The binder, an antibody Fv, covered a largely helical surface of a DUF2913 family protein from Providencia, along with the neighbouring strands and loops.

Target sequence: MTSKLKSRLEYLWRSCCCDIASQSDLFRLTYATELLKDLGWDSVVLSDDRWQKMIAKKPRVTATPTFYVTASALTTGFSDDGKQIDSVEFWVLGDKAQFSEVIKQHHLQGEFDDSLPRYHLLPL

Starting design: VH: QVQLVQSGAEVKKPGASVKVSCKGSGYNFILFVMHWVRQAPGQRLEWIGEIDPNKGEIKYNQKFKGRVTLTVDISASTAYMELSSLRSEDTAVYYCARSMILDRYYLDIWGQGTLVTVSS VL: DVVMTQSPLSLPVTPGEPASISCRSSQSLLHSNGNNRLNWYLQKPGQSPQLLIYGASNLESGVPDRFSGSGSGTDFTLKISRVEAEDVGVYYCMQYLQLPLTFGQGTKVEIK

Modelled complex:
């Protein structure tokens, strides 16, 4: 409880400083993912091979909502100064509305596929 | 060819400071957290701390807090670890290692190591 | 801090034979999502550590499939089905459930 409260207070403090909008896209993404972790999500970075295997097995949500991304997607999606320069695909096993809202709160944009739990983080 | 290339060996006297550099190449530096780990002769690997160049966030192993300073120069793709008030027990090989953001503790690539010898 | 204890600390092997290394943590490494926060590394003579297995049981890319990891909670095992000469070195487990990251003592695997 104390650790959760500390993390939530730190996030709220940083958000209230209103500095987030002036930061790079990558900075905002990492803060969005930290909020998701505070809300109970886990994050997993996969190789392309592990990504294909994960999709093929149609993974299920077990105890903790989880989002997945490839190292290659992050590499191609962001420039050396943290600007988003290409779309980044996430596989999202959890509350899709919550995932989308947290991304939006950090001044990023994206959309889910109609039928798959695939989220496309899009350059602004 | 992703690489972490560290500065050369150092010999120091007790009470001095040492600053080890770790230059990353072949990858986007700000996508990775840089970790520092040391190994004294015959001892375990020991985590010193980490620095996230994207967020500027630093975390130290409490054992070293107050004596270690982690910094980065993003334009040079280089991380630095400075250890002050050196003692003979600080004699060790010091490694940098990276982990991708969002998966901070997956230390996939390590530098070659820097031997720091502390002797009077 | 989470204490990591490896056994054996020294493991002489004959090439072609299996090897098994144990790692025990002072507290459960099982995350609420069902994943264990445990990695295995090999440090070959004169080299820096290299990642072999992440999340207790997942082989890192490029690691031969003679390596496998298993276990959960506080007890973990690294197995080599058939040891080759290139497998000599010191094997470390590392926990990453909480900071500071902590390593086992190492298990030195050598040809007898």
């Amino acid at each position: 409880m104390t650790s959760k409260l500390k993390s939530r207070l730190e996030y709220l403090w940083r958000s209230c400083c209103c500095d987030i909008a002036s930061q790079s896209d990558l900075f905002r993404l990492t803060y969005a993912t930290e909020l998701l972790k505070d809300l109970g999500w886990d994050s997993v970075v996969l190789s392309d091979d592990r990504w294909q295997k994960m999709i093929a097995k149609k993974p299920r949500v077990t105890a903790t909502p989880t989002f997945y991304v490839t190292a290659s997607a992050l590499t191609t999606g962001f420039s050396d100064d943290g600007k988003q320069i290409d779309s980044v695909e996430f596989w999202v096993l959890g509350d899709k509305a919550q995932f989308s809202e947290v991304i939006k709160q950090h001044h990023l944009q994206g959309e889910f596929d109609d039928s798959l739990p695939r989220y496309h983080l899009l350059p602004l | 060819q992703v690489q972490l290339v560290q500065s050369g060996a150092e010999v120091k006297k007790p009470g001095a400071s040492v600053k080890v550099s770790c230059k990353g190449s072949g990858y986007n530096f700000i996508l990775f957290v840089m970790h520092w780990v040391r190994q004294a002769p015959g001892q375990r690997l020991e985590w010193i701390g980490e620095i996230d160049p994207n967020k500027g966030e630093i975390k130290y192993n409490q054992k070293f807090k107050g004596r270690v300073t982690l910094t980065v120069d993003i334009s040079a793709s280089t991380a630095y670890m400075e250890l002050s008030s050196l003692r003979s027990e600080d004699t060790a090989v010091y490694y940098c290692a990276r982990s991708m953001i969002l998966d901070r503790y997956y230390l996939d690539i390590w530098g070659q190591g820097t031997l720091v010898t502390v002797s009077s | 801090d989470v204490v990591m204890t490896q056994s054996p600390l020294s493991l002489p092997v004959t090439p072609g034979e299996p090897a098994s290394i144990s790692c025990r943590s002072s507290q459960s490494l099982l995350h609420s999502n069902g994943n264990n926060r445990l990695n295995w590394y090999l440090q070959k003579p004169g080299q820096s550590p290299q990642l072999l297995i992440y999340g207790a049981s997942n082989l890192e890319s490029g690691v031969p499939d003679r390596f496998s990891g298993s276990g959960s909670g506080t007890d973990f095992t690294l197995k080599i089905s058939r040891v080759e000469a290139e497998d000599v070195g010191v094997y470390y487990c590392m926990q990453y459930l909480q900071l500071p990251l902590t390593f086992g003592q190492g298990t030195k695997v050598e040809i007898k």

All structures and outcomes here were computed, with nothing measured in an assay. Binder residues are marked HC (heavy chain) or LC (light chain) and numbered sequentially along each chain; unmarked residues belong to the target. Each design was compared with the parent sequence, the best found up to that point.

The first design changed HC Ile101 to Pro in CDR-H3, where the isoleucine lay against Leu26 and Thr30. Predicted binding weakened relative to the parent sequence. Proline touched Leu74 instead, and HC Leu102 traded its backbone hydrogen bond with Ser43 for one with Lys37, suggesting that the rigid ring had reshaped the loop.

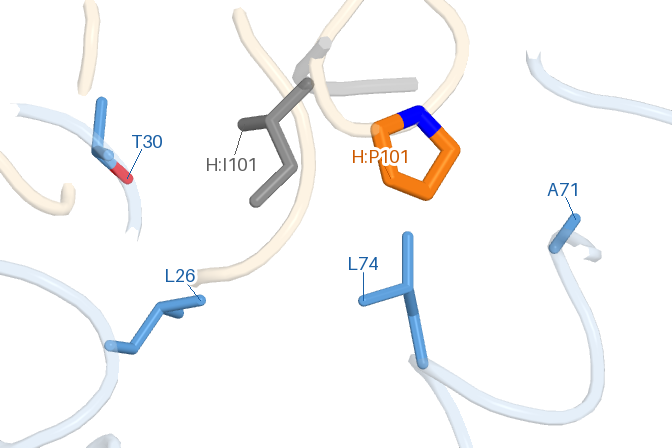
HC Ile101 to Pro, with the old side chain gray, the new one orange, and target residues including Leu26, Thr30 and Leu74 blue. These views use one predicted model apiece and draw its polar contacts as dashes; the text counts only contacts that most of the models share.

HC Leu31 to Met altered a CDR-H1 residue nestled among Leu26, Leu74 and Thr75. Its computed affinity came out behind. Methionine kept both target leucines but lost Thr75, so a branched side chain may have fitted better than a flexible one.

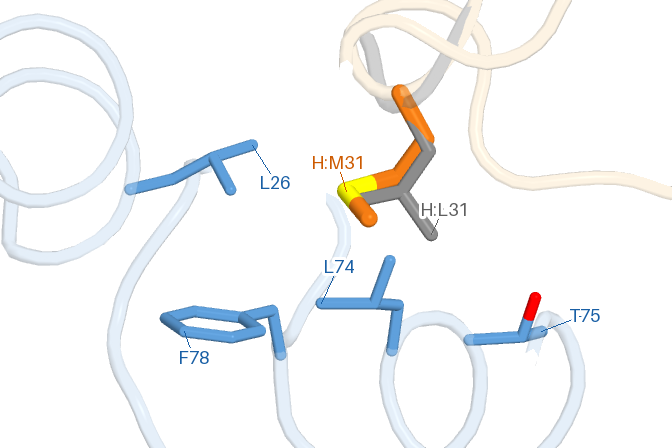
HC Leu31 to Met beside Leu26, Leu74 and Thr75.

HC Ile30 to Asp came with HC Asn54 to Leu. The isoleucine had touched Leu26, Asp80 and Asp81; the asparagine had met Leu26 and hydrogen-bonded to Thr30 and the Phe27 backbone. This design was predicted to underperform the parent sequence badly. The aspartate only grazed Leu26 and Asp80, while the leucine touched Leu26 and Phe27 without hydrogen bonds. Placing an acid near two others was plausibly costly, though neither edit was tested alone.

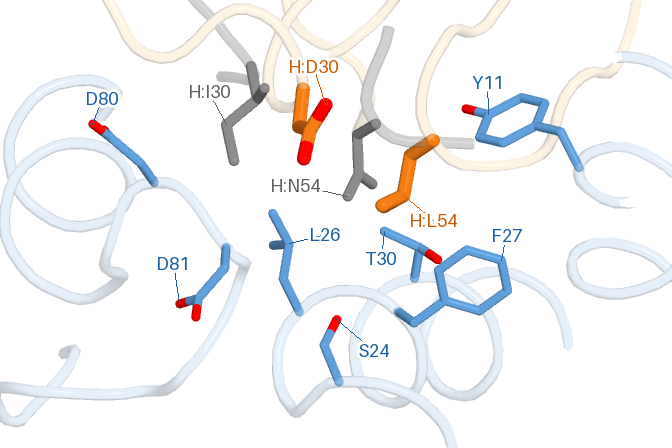
HC Ile30 to Asp and HC Asn54 to Leu near Leu26, Phe27 and Asp80.

HC Ile101 to Ser revisited the contact with Leu26 and Thr30. It made the modelled binder less sticky. Serine merely brushed Thr30, so, like proline, it probably failed to replace the isoleucine's packing.

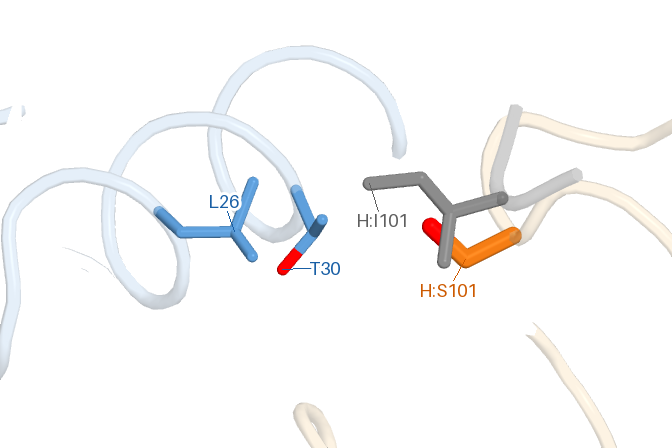
HC Ile101 to Ser beside Leu26 and Thr30.

HC Asn28 to Phe was paired with HC Leu102 to Phe. The asparagine had hydrogen-bonded to the backbone of Phe78 and Ser79, and the leucine side chain had rested on Thr33 and Leu74. Predicted binding weakened sharply. The binder could not be placed reliably, leaving no contacts to explain why.

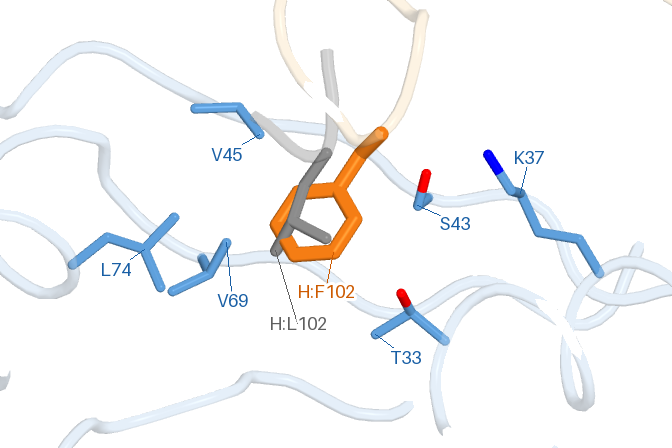
HC Leu102 to Phe with Thr33, Ser43 and Leu74.

HC Leu31 to Trp and HC Met100 to Phe enlarged two residues that shared Leu74, the first also touching Leu26 and Thr75, the second Val45 and Ala71. Computed affinity fell far behind that of the parent sequence. No trustworthy pose emerged, so crowding by the rings remained a guess.

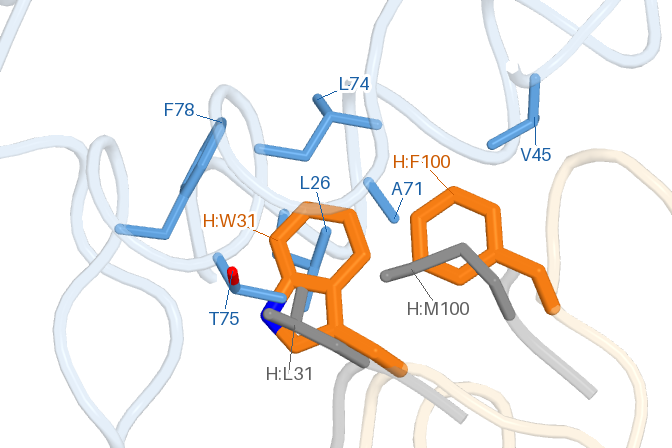
HC Leu31 to Trp and HC Met100 to Phe with Leu26, Val45 and Leu74.

HC Asn54 to Phe and LC Asn33 to Tyr replaced two hydrogen-bonding residues, the first partnered with Phe27 and Thr30, the second with Asp42 and Thr64. The binder carrying both was predicted to perform far worse. The rings found new neighbours, including Asp81 and Leu39 respectively, but of those bonds only the backbone link to Thr64 survived. HC Asn28 and LC Ser32 lost theirs too, and the new packing apparently could not compensate.

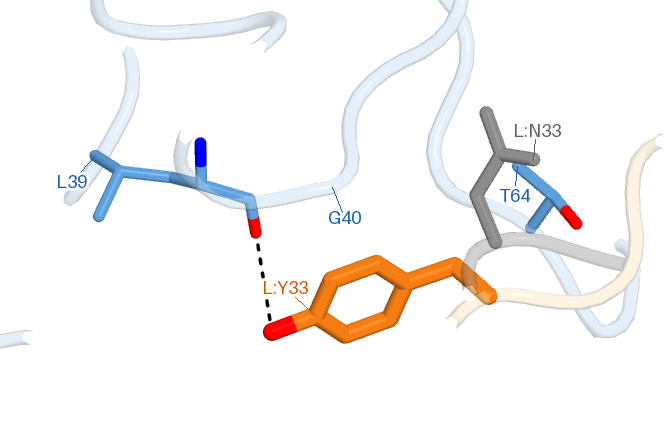
LC Asn33 to Tyr near Leu39, Gly40 and Thr64, with the old binder overlaid on the new pose.

HC Tyr106 to Asn changed a CDR-H3 residue with no lasting hold on the target. The edit made the modelled binder stickier and was carried forward. Asparagine also stayed clear of the target, while LC His31 gained Thr64 and some HC contacts lapsed, including the hydrogen bond from HC Asn54 to Phe27. These changes did not explain the gain, which may have come through loop shape.

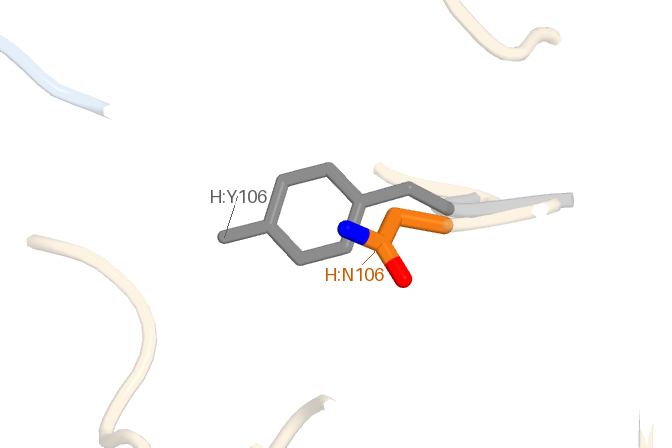
HC Tyr106 to Asn, with no target residue near enough to draw.

HC Asn28 to Lys lengthened the residue bonded to the Phe78 and Ser79 backbone. Predicted binding weakened relative to the new parent sequence. Lysine bonded to the backbone of Thr75 and Phe78, giving up Ser79; the short amide probably matched this stretch better.

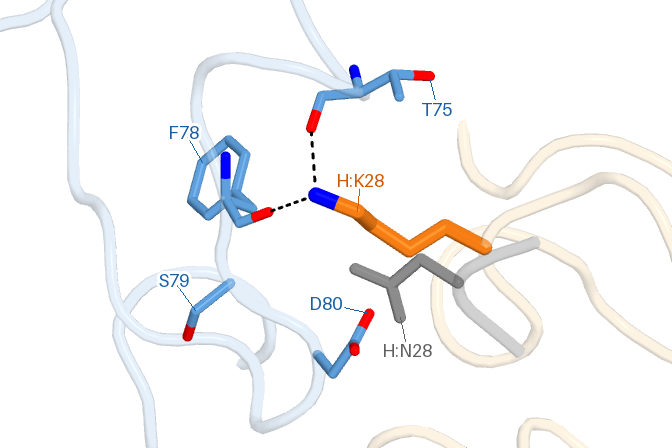
HC Asn28 to Lys beside Thr75, Phe78 and Ser79.

HC Asn54 to Leu returned, now with HC Met100 to Gln. In the parent sequence, the asparagine touched Leu26 and Phe27, and the methionine Ala71 and Leu74. Computed affinity came out ahead, and both edits were kept. Leucine retained the same hydrophobic partners, which it plausibly suited better. Glutamine lay against Val45, whose backbone gained a hydrogen bond from HC Asp103. Credit could not be divided, but the result cast suspicion on HC Ile30 to Asp in the earlier pairing.

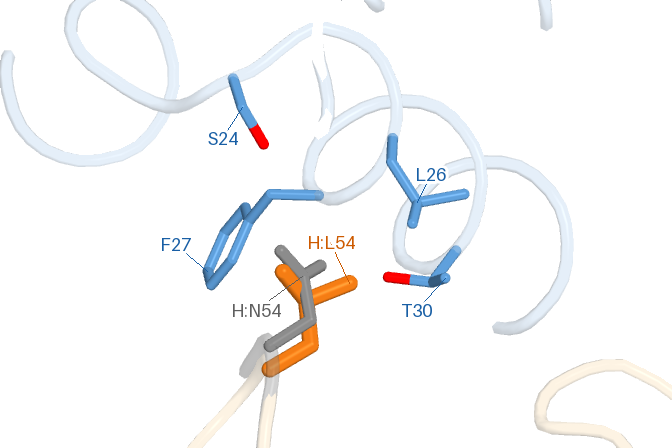
HC Asn54 to Leu beside Leu26, Phe27 and Thr30.

HC Asn28 to Arg again replaced the partner of Phe78 and Ser79, while HC Arg104 to Tyr changed a residue without stable contacts. This design was predicted to underperform the parent sequence. The new arginine formed a salt bridge with Asp80, and the tyrosine hydrogen-bonded to Asp42. As with lysine, however, the Ser79 bond disappeared, perhaps outweighing those additions.

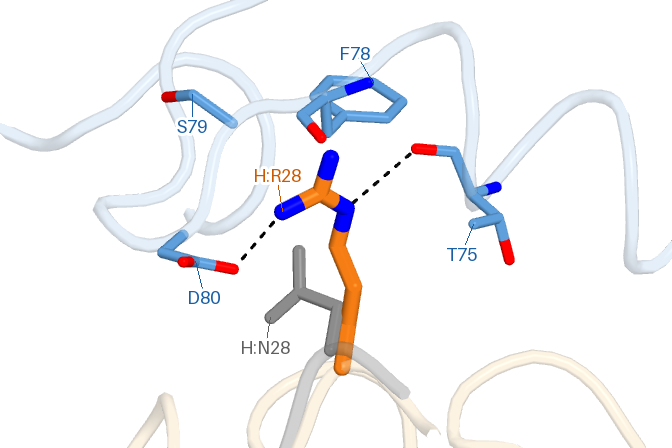
HC Asn28 to Arg beside Phe78, Ser79 and Asp80.

HC Leu31 to Asp and LC Ser32 to Phe replaced a leucine lying on Leu26 and Leu74 and a serine bonded to Thr64. Together they made the modelled binder far less sticky. Its placement was too uncertain to interpret, although burying a charge among leucines is generally expensive.

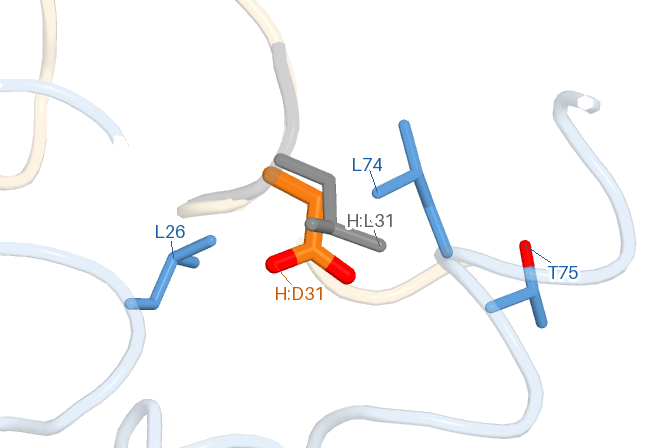
HC Leu31 to Asp, overlaid on the earlier pose, with Leu26, Leu74 and Thr75.

LC His31 to Asn altered a CDR-L1 residue resting on Thr64. Predicted binding was essentially unchanged, and the parent sequence stayed. Asparagine only skimmed Asp42, suggesting that the histidine's packing had contributed little.

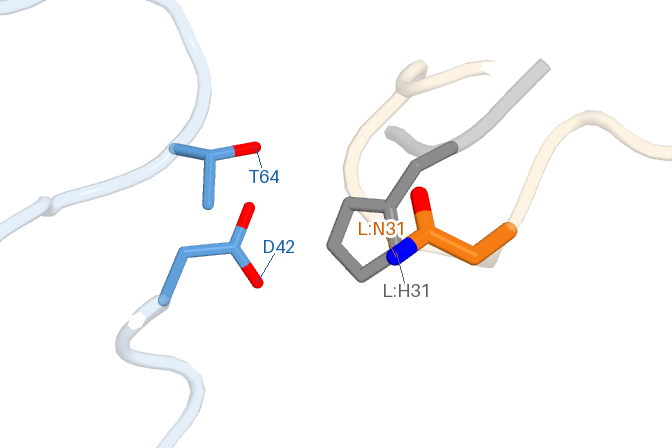
LC His31 to Asn beside Asp42 and Thr64.

HC Asn28 to Lys was combined with HC Leu31 to Ser, editing both the bonds to Phe78 and Ser79 and the packing against Leu26 and Leu74. Computed affinity came out far behind. Lysine formed a salt bridge with Asp80, but serine scarcely reached Leu26. Lysine alone had cost less in an earlier parent sequence, so losing the leucine probably added to the damage.

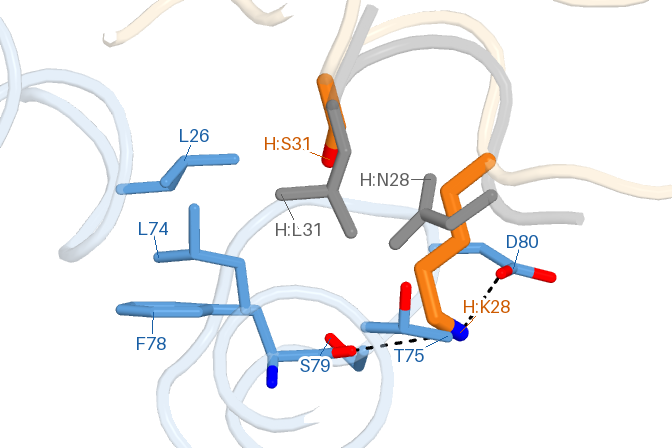
HC Asn28 to Lys and HC Leu31 to Ser near Leu26, Leu74, Phe78 and Asp80.

HC Asp103 to Glu came with HC Arg104 to Asp. The original aspartate had touched Val44 and Val45 and bonded to the latter's backbone; the arginine had no regular partner. The binder carrying both was predicted to perform worse. Glutamate kept only the Val45 packing, and the new aspartate hardly met Lys37. The lost hydrogen bond was one plausible cause.

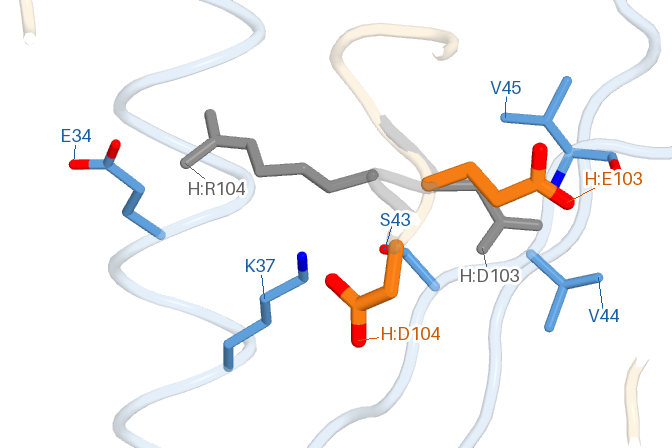
HC Asp103 to Glu and HC Arg104 to Asp near Lys37, Val44 and Val45.

HC Lys55 to Arg was paired with HC Ser99 to Pro. The lysine had touched Phe27 and Tyr31 and formed a salt bridge with Glu34, while the serine had no persistent contact. The edits made the modelled binder stickier, and both were adopted. Arginine bridged to both Glu34 and Asp38, and the pose shifted: HC Ile30 and HC Leu31 gained Phe27, while HC Asn28 released Phe78 and Ser79. The extra charge pairing may have helped, as may stiffening of CDR-H3 by the proline, which stayed off the target.

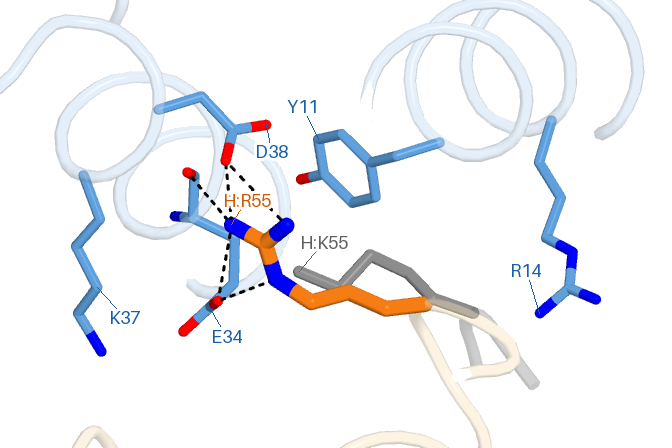
HC Lys55 to Arg near Glu34 and Asp38, with the old binder overlaid on the new pose.

LC Ser57 to Trp and LC Asn58 to Ser edited CDR-L2. The serine had hydrogen-bonded to Arg50, and the asparagine had bonded to Ser47 while touching Leu46 and Arg50. Computed affinity came out about even, so the parent sequence stood. Tryptophan lay against Arg50 and the new serine preserved the Ser47 bonds, which perhaps sufficed.

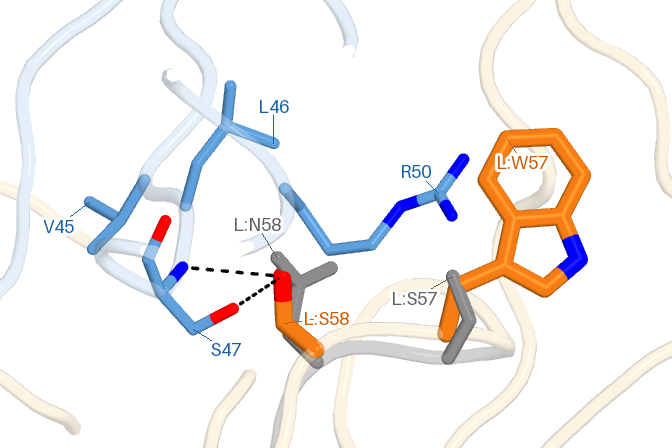
LC Ser57 to Trp and LC Asn58 to Ser beside Leu46, Ser47 and Arg50.

The best design carried HC Asn54 to Leu, HC Lys55 to Arg, HC Ser99 to Pro, HC Met100 to Gln and HC Tyr106 to Asn. It was predicted to bind far better than the starting design, through a confidently modelled interface.

Final design: VH: QVQLVQSGAEVKKPGASVKVSCKGSGYNFILFVMHWVRQAPGQRLEWIGEIDPLRGEIKYNQKFKGRVTLTVDISASTAYMELSSLRSEDTAVYYCARPQILDRYNLDIWGQGTLVTVSS VL: DVVMTQSPLSLPVTPGEPASISCRSSQSLLHSNGNNRLNWYLQKPGQSPQLLIYGASNLESGVPDRFSGSGSGTDFTLKISRVEAEDVGVYYCMQYLQLPLTFGQGTKVEIK

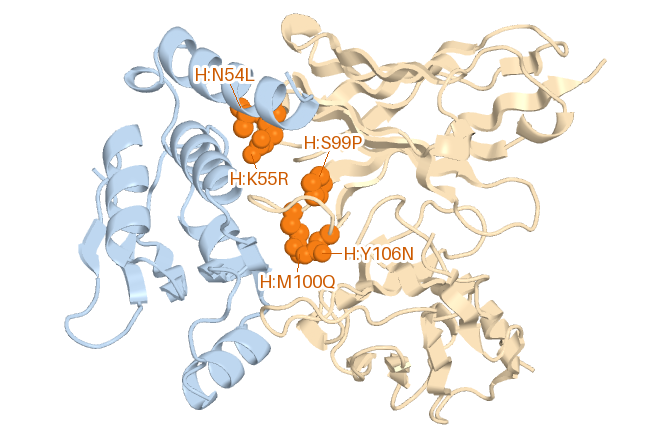
The final complex, with the target pale blue, the binder pale orange and the changed side chains as orange spheres.

The predictions favored branched hydrophobic side chains against the target's helices: HC Leu31 on Leu26, Phe27 and Thr30, HC Ile101 on Leu26 and Leu74, and HC Leu102 among Leu29, Thr33, Leu74 and Phe90. HC Ile30 and HC Leu54 extended that cover, and HC Arg55 paired with acidic Glu34 and Asp38. On the strands, the favored design kept polar partners, with LC Asn33 and LC Arg37 holding Asp42. It also benefited from asparagine at HC 106, away from direct contact, whereas LC 31, 57 and 58 tolerated the edits tried without gain.

The predictions disfavored every design that replaced HC Leu31 or HC Ile101, put an acid at HC 30, or introduced two aromatic rings at contact positions together. Before the pose shifted, they also preferred designs keeping the short, backbone-bonding HC Asn28 and HC Asp103 over those with longer replacements, even when a new salt bridge appeared.